Q: How can a nanobody grip a site that mixes greasy side chains, acidic groups and strand backbone? The target is a putative acetyltransferase from Pseudomonadota.

Target sequence: MIQIRNEIRPIRNEDTETLVAIWLEASQFAHSFLGQERLQLQSEQVRDIYLKQAENWVILENGQPAGFIGLMDQFIGGLFIDTKIHGKGLGRQLLDHALELKKTLSLEVYALNTQAHSFYLRNGFTETARDPQDGEGLPFEVIHMSRDL

Starting nanobody: EVQLVESGGGVVQPGRSLRLSCAASGFTISKYFMHWVRQAPGKGLEWIGNILTSGTINYNPSLKSLVTISRDDSTNTLYLQMNSLRAEDTAIYYCARFDPKGGGFSPGSFYWGKGTLVTVSS

The two are predicted to dock like this:
């Protein structure tokens, strides 16, 4: 079986604005229930805090950043793919990369983000818990998931 | 109810050291990724560092030689030790709990303390 494999490498400083744009567009698409103002404020936190604190791996398409996964130990802090790039398995490639590195992965996903929830189920994750509120206390249910290699 | 209360701020002379505390209640800090972040007047947020559930500590490379983060699980308290303070270290210092939701860098992924002001002035 021949697989198309995109290059995956650690984040570089020059990637930052592209990754923030990928995060923002993907989040507007998947998390519109949270409102645009909250998403815009969070894009500043992604730039200034999240991308600096996480172990980030970037997947390239035609030499350009097309997505990234941010890890904190075995926890997936985020997995985001350029919304204009579909059907190329970029998310799965990043997830496989992370699983090979860490052997066990865990994450939290909004129940309303049905695409992400289904993606992780298809990729061997199982639910371990649900919270009726997010970390800010808003009534958006969060699903905890994990997978071992 | 989750609360984070920073303390230990105040006015301090350049060259001195200062230790900030962040008392956590409503959760066990060793079960979460905990962070220190600061904001100087008129500037954006600057991540200082974190301590992960594993106990691993990471620092902003630009600040690594100036700061030390520690956690006391018996008192549920996070600490930031700052040395050789300079005027540019004047800022509000926040501790924060990182709760990544919806794939991490999503809304609701960060709970902030109220902050403590540090003013470095001669």
């Amino acid at each position: 079986m021949i697989q198309i494999r995109n290059e995956i490498r650690p984040i570089r400083n020059e990637d930052t604005e592209t990754l923030v744009a990928i995060w923002l567009e993907a989040s507007q698409f998947a998390h519109s229930f949270l409102g645009q103002e909250r998403l815009q404020l969070q894009s500043e936190q992604v730039r200034d805090i999240y991308l600096k604190q996480a172990e980030n791996w970037v997947i390239l398409e035609n030499g350009q950043p097309a997505g990234f996964i941010g890890l904190m130990d075995q926890f997936i802090g985020g997995l985001f793919i350029d919304t204009k790039i579909h059907g190329k398995g970029l998310g799965r490639q990043l997830l496989d990369h992370a699983l090979e590195l860490k052997k066990t992965l865990s994450l939290e996903v909004y129940a309303l983000n049905t695409q992400a929830h289904s993606f992780y189920l298809r990729n061997g994750f199982t639910e371990t818990a649900r919270d009726p509120q997010d970390g800010e206390g808003l009534p958006f249910e969060v699903i905890h998931m994990s997978r071992d290699l | 109810e989750v609360q984070l209360v920073e303390s230990g701020g105040g006015v301090v002379q350049p060259g001195r050291s200062l230790r900030l505390s962040c008392a956590a209640s409503g959760f066990t800090i060793s079960k979460y990724f905990m962070h220190w972040v600061r904001q100087a007047p008129g500037k954006g947020l600057e991540w200082i560092g974190n301590i992960l559930t594993s106990g691993t500590i990471n620092y902003n490379p630009s600040l690594k030689s100036l700061v030390t983060i520690s956690r006391d699980d018996s008192t549920n308290t996070l600490y930031l030790q700052m040395n050789s303070l300079r005027a540019e270290d004047t800022a509000i210092y926040y501790c924060a709990r990182f709760d990544p939701k919806g794939g991490g860098f999503s809304p609701g992924s960060f709970y902030w303390g109220k902050g403590t002001l540090v003013t470095v002035s001669s």

A: It must cover the hydrophobic surface while giving buried polar groups hydrogen-bond partners. All structures and outcomes here are computed predictions, not laboratory measurements. Numbering is sequential along each chain, with no antibody scheme. Each variant edits the reference, the best binder so far.

Q: What do F33Y and K101Y do?

A: In CDR1, Phe33 touches target Met72 and Phe75; in CDR3, Lys101 touches target Tyr110 and Asp134. The variant is predicted to bind far worse, with no reliable pose to explain why.

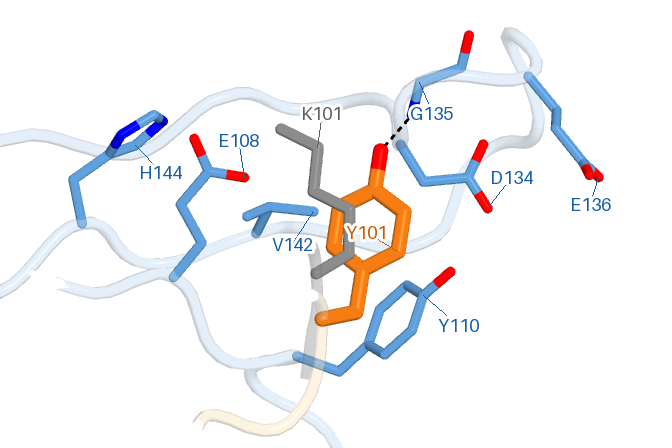
K101Y near target Tyr110 and Asp134, with the old side chain gray, the new orange and target residues blue. Throughout, dashed lines are the polar contacts of just the one model drawn; the description keeps to bonds found in a majority of the models.

Q: And L52W with G102D?

A: Leu52 in CDR2 contacts target Asp73, and Gly102 in CDR3 pairs backbones with target Glu108. These edits are predicted to boost binding and are kept. Trp52 adds contact with target Met72 and hydrogen-bonds to target Gln53. Asp102 retains the pairing and adds hydrogen bonds to the target's Asn113 and Tyr110 backbone. Either larger side chain may help by reaching new partners.

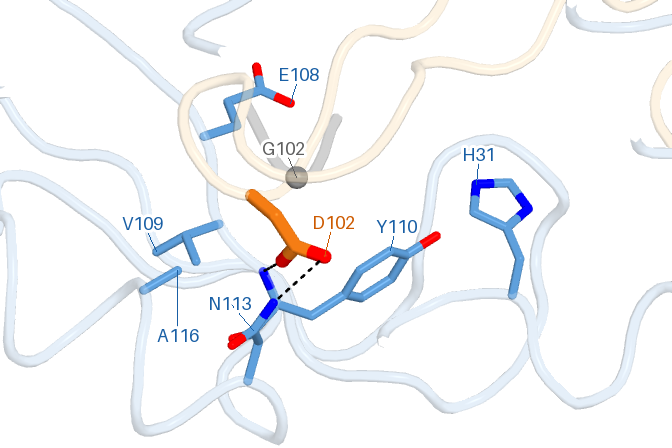
G102D beside target Glu108, Tyr110 and Asn113.

Q: What about F33Y with D102N?

A: Phe33 lies against target Met72 and Phe75, while Asp102 bonds to target Glu108, Tyr110 and Asn113. The pair is expected to reduce affinity sharply. The pose is uncertain, though both variants with Tyr33 suggest its hydroxyl may suit that greasy patch poorly.

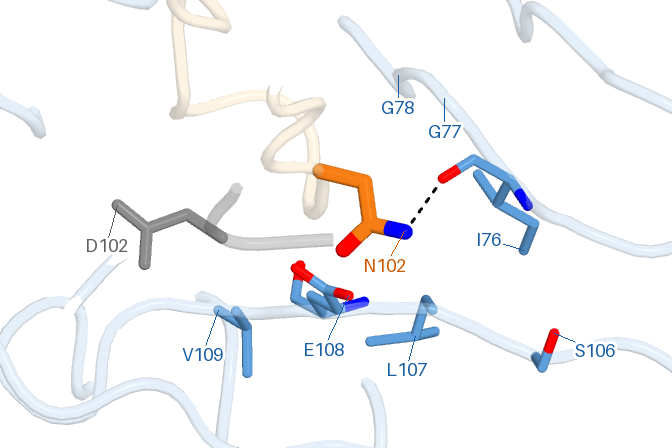
D102N near target Gly77, Leu107 and Glu108.

Q: How do N50Q and G104L fare?

A: Asn50 in CDR2 hydrogen-bonds to target Gln53, and Gly104 in CDR3 pairs backbones with target Leu79. This variant is predicted to bind better and becomes the reference. Gln50 keeps its bond, while Leu104 trades the pairing for contact with target Phe80. Added hydrophobic burial may outweigh the hydrogen bonds other CDR2 residues lose.

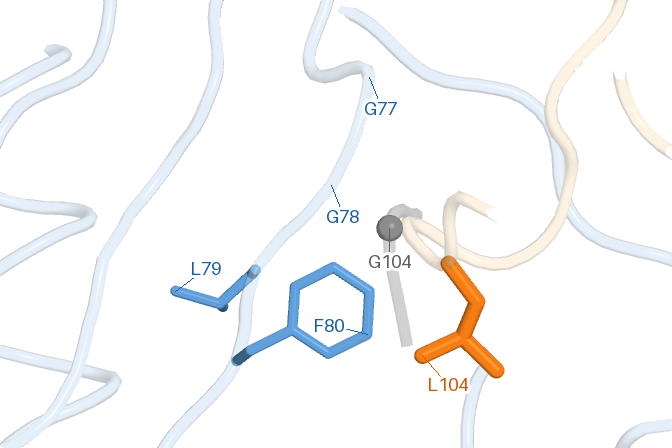
G104L beside target Leu79 and Phe80.

Q: What happens with Y32N and G103M?

A: Tyr32 in CDR1 touches target Gly135, and Gly103 in CDR3 now pairs backbones with target Leu79. The edits are predicted to diminish binding greatly. No dependable pose emerges, but the loop may need glycine's small size or flexibility at 103.

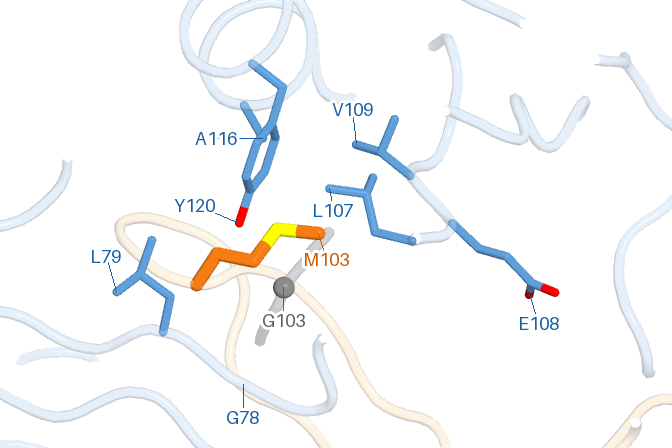
G103M near target Leu79 and Tyr120.

Q: And F33G with F105Y?

A: Phe33 covers target Met72 and Phe75. Phe105 in CDR3 contacts target Val46, Tyr50 and Phe80, and its backbone bonds to target Trp23. The variant is predicted to bind much worse and cannot be placed reliably. Removing one ring or burying a hydroxyl on the other could be responsible.

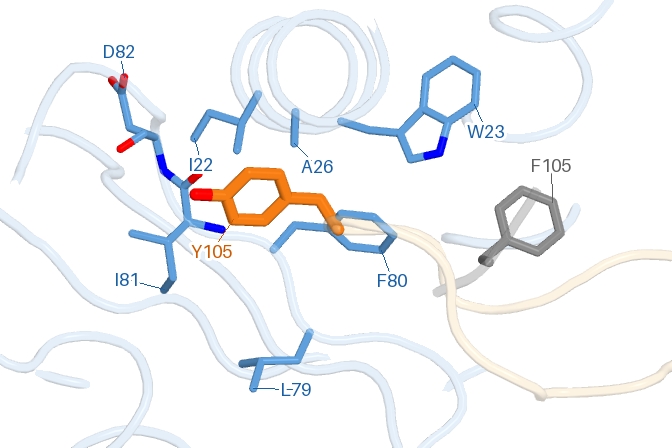
F105Y laid onto the reference pose, near target Trp23 and Phe80.

Q: What of K101Q with D102S?

A: Lys101 now forms a salt bridge with target Glu108, and Asp102 bonds to target Glu108, Tyr110 and Asn113. These edits are expected to reduce affinity substantially. The pose shifts: Gln101 hydrogen-bonds to target Tyr110, and Ser102 to the backbone of target Ile76, Glu108 and Val109. That may not repay losing the salt bridge and the Asn113 bond.

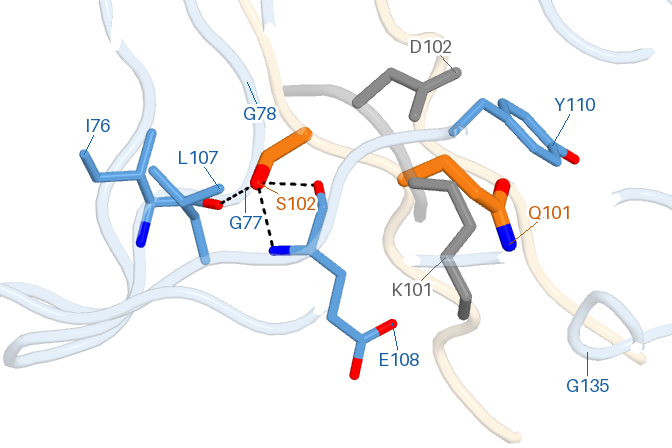
K101Q and D102S near target Ile76, Glu108 and Tyr110.

Q: How about D102F and Y111P?

A: Asp102 has those same polar partners, while Tyr111 in CDR3 only grazes target Glu136. The variant is predicted to bind far worse, with no settled pose. Plausibly, phenylalanine cannot replace aspartate's hydrogen bonds, or proline distorts the loop.

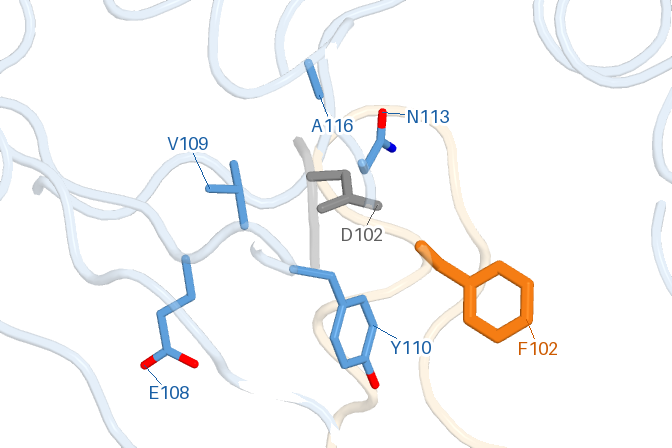
D102F laid onto the reference pose, near target Tyr110 and Asn113.

Q: And D102M with G103A?

A: Asp102 holds target Glu108, Tyr110 and Asn113, and Gly103 pairs with target Leu79. The combination is predicted to diminish binding severely. Without a trustworthy structure, lost polar bonds and crowding are only possible explanations.

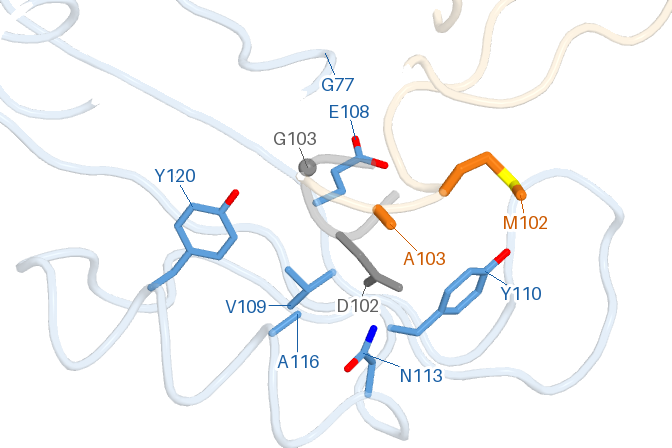
D102M and G103A laid onto the reference pose, near target Glu108, Asn113 and Tyr120.

Q: What do K101Y and L104Y do?

A: Lys101 contacts target Glu108, Tyr110 and Val142, and Leu104 meets target Phe80. The variant is predicted to bind much worse. Its placement is unresolved, but losing the positive charge or adding bulky rings may be costly.

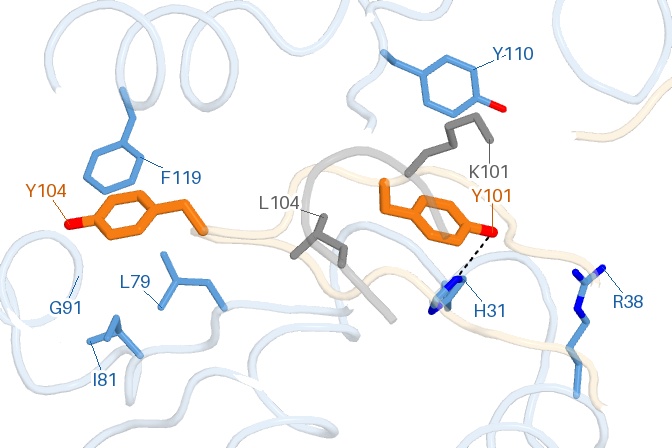
K101Y and L104Y with target Leu79, Tyr110 and Phe119.

Q: What about F98H with G103T?

A: Phe98 in CDR3 rests on target Tyr50 and Met72, and Gly103 bonds to target Leu79. The edits are expected to reduce affinity greatly, leaving the pose uncertain. Histidine may be too polar, or branched threonine too bulky beside the strand.

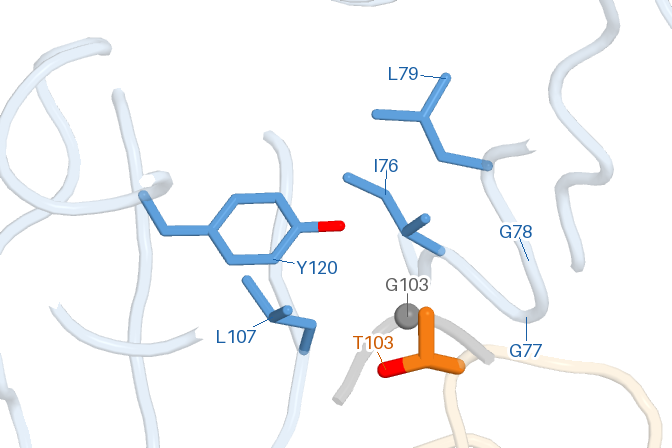
G103T laid onto the reference pose, near target Gly78 and Leu79.

Q: And Y32N with R97S?

A: Tyr32 touches target Gly135, whose backbone accepts a hydrogen bond from Arg97 in CDR3. This variant is predicted to bind far worse. No reliable pose shows why, though shorter side chains might fail to reach that target loop.

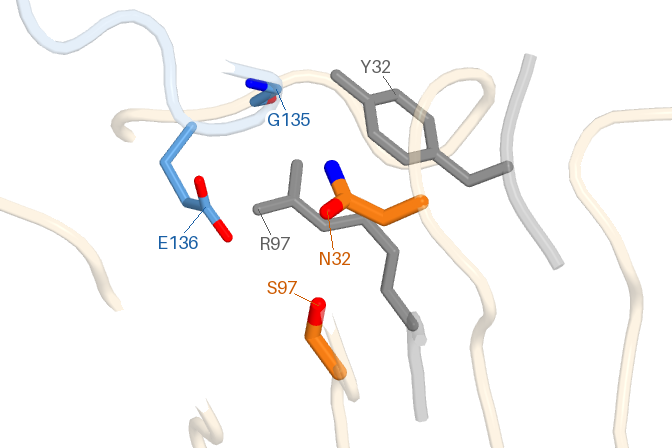
Y32N and R97S near target Gly135 and Glu136.

Q: How do H35F and L104G fare?

A: His35 in CDR1 touches target Gln53, and Leu104 touches target Phe80. The pair is expected to enhance affinity and is carried forward. Phe35 reaches target Ile49, Gly104 again pairs with target Leu79, and binder Ser54 and Thr56 regain hydrogen bonds to target Asp73. A hydrophobic ring plausibly suits isoleucine. Since opposite edits at 104 both accompany gains, neither residue is established as preferable there.

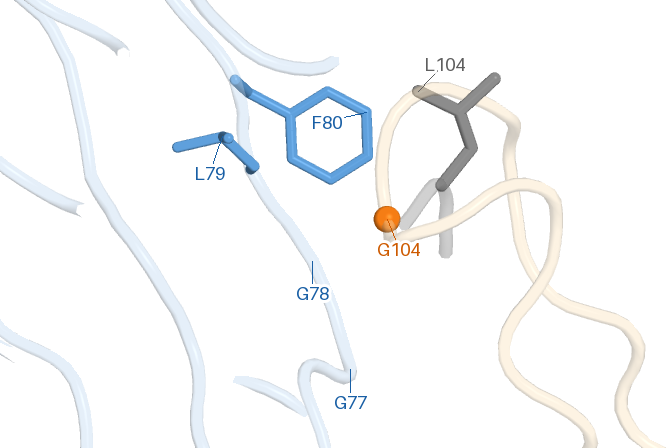
L104G beside target Leu79 and Phe80.

Q: What happens with F33V and Y111K?

A: Phe33 still covers target Met72 and Phe75, and Tyr111 now hydrogen-bonds to target Glu136. The edits are predicted to diminish binding steeply, with no dependable pose. Valine may cover too little surface, though the lysine could also contribute.

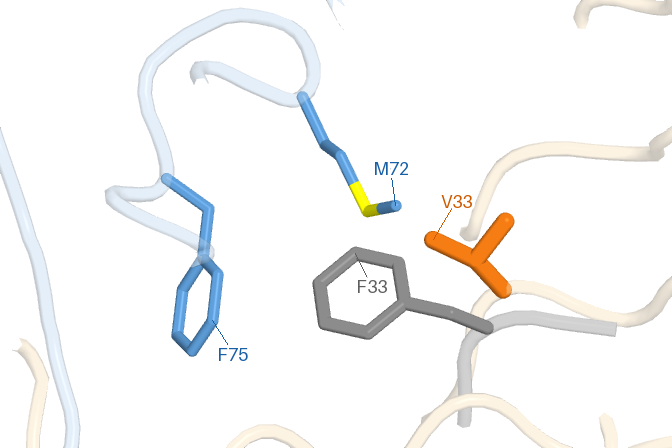
F33V beside target Met72 and Phe75.

Q: And F35H with D102N?

A: Phe35 contacts target Ile49, while Asp102 bonds to target Glu108, Tyr110 and Asn113. The variant is predicted to bind much worse. His35 returns to target Gln53, and Asn102 keeps aspartate's contacts. Lost hydrophobic contact at 35 is a plausible cause, but the missing charge at 102 may matter too.

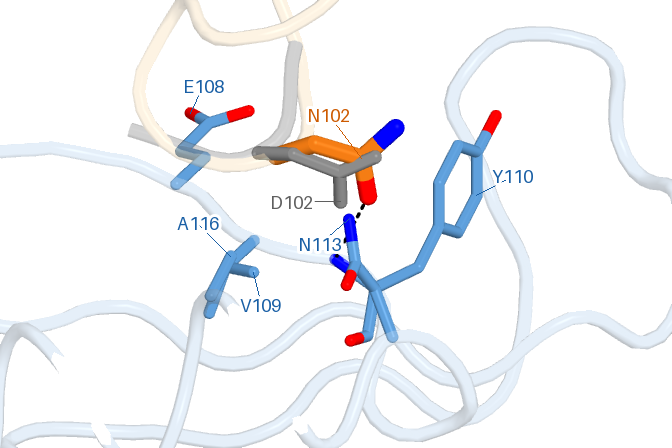
D102N beside target Glu108, Tyr110 and Asn113.

Q: What of K101F with F110S?

A: Lys101 lies against target Tyr110, and the binder's Phe110, in CDR3, against target Gln45 and Ile49. This is expected to reduce affinity sharply. In a shifted pose, Phe101 keeps lysine's partner, while Ser110 hydrogen-bonds to target Tyr50, perhaps a poor exchange for a ring covering the helix.

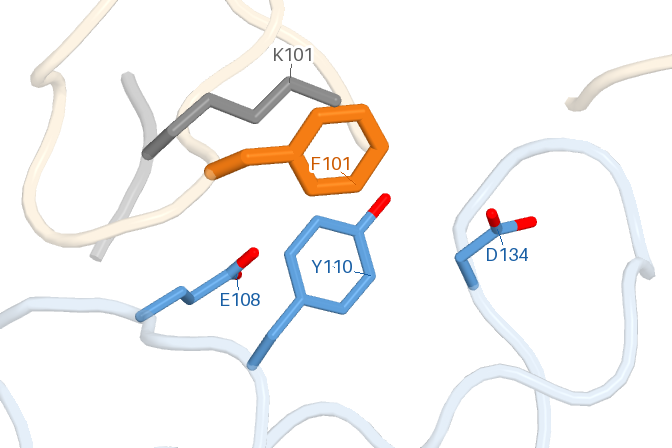
K101F near target Glu108, Tyr110 and Asp134.

Q: How about F35N with K101Y?

A: Phe35 touches target Ile49, and Lys101 target Tyr110. The variant is predicted to bind far worse. Asn35 merely brushes target Gln53, and Tyr101 finds no additional partner. Lost hydrophobic contact, lost charge or both could explain it.

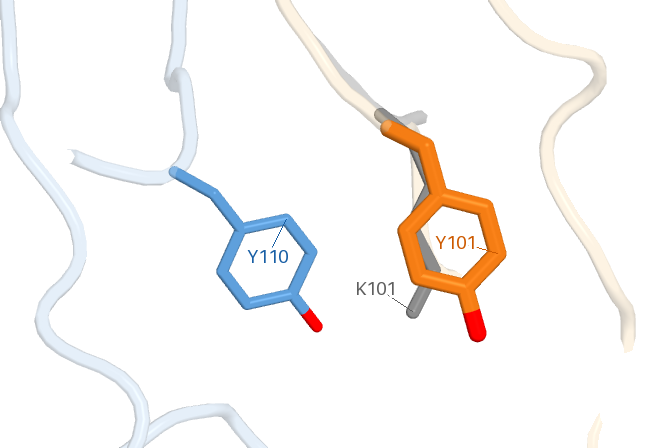
K101Y beside target Tyr110.

Q: Which design is best overall?

A: The one carrying H35F, N50Q, L52W and G102D, with glycine restored at 104. It is predicted to bind far better than the start, through a confidently modelled interface.

Its sequence: EVQLVESGGGVVQPGRSLRLSCAASGFTISKYFMFWVRQAPGKGLEWIGQIWTSGTINYNPSLKSLVTISRDDSTNTLYLQMNSLRAEDTAIYYCARFDPKDGGFSPGSFYWGKGTLVTVSS

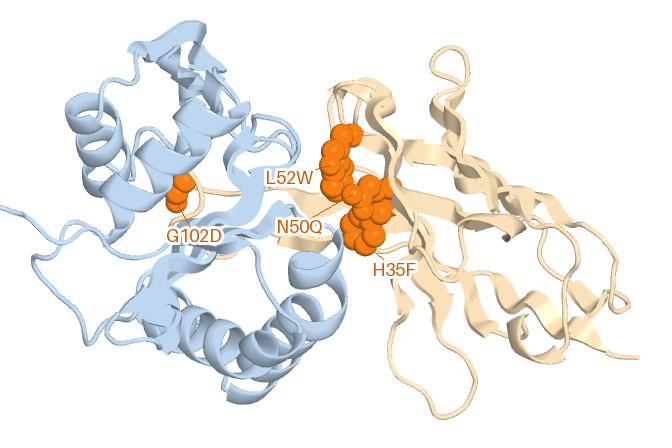
The final complex, with the target pale blue, the binder pale orange and side chains that differ from the start as orange spheres.

Q: What does this target want from a binder?

A: The predictions favor aromatic cover for its hydrophobic patches: binder Phe33, Trp52 and Phe98 around target Met72, binder Phe35 and Phe110 on target Ile49, and binder Phe105 against target Leu79, Phe119 and Tyr120. They also favor polar partners, with binder Gln50 at target Gln53, and binder Ser54 and Thr56 at target Asp73.

In CDR3, they favor Lys101, Asp102 bonding to target Asn113, and a compact Gly103 that pairs with strand backbone. They argue against replacing Phe33, putting polar residues at 35, removing the charges at 101 and 102, or enlarging 103. Because the edits come in pairs, each single-position preference remains an inference.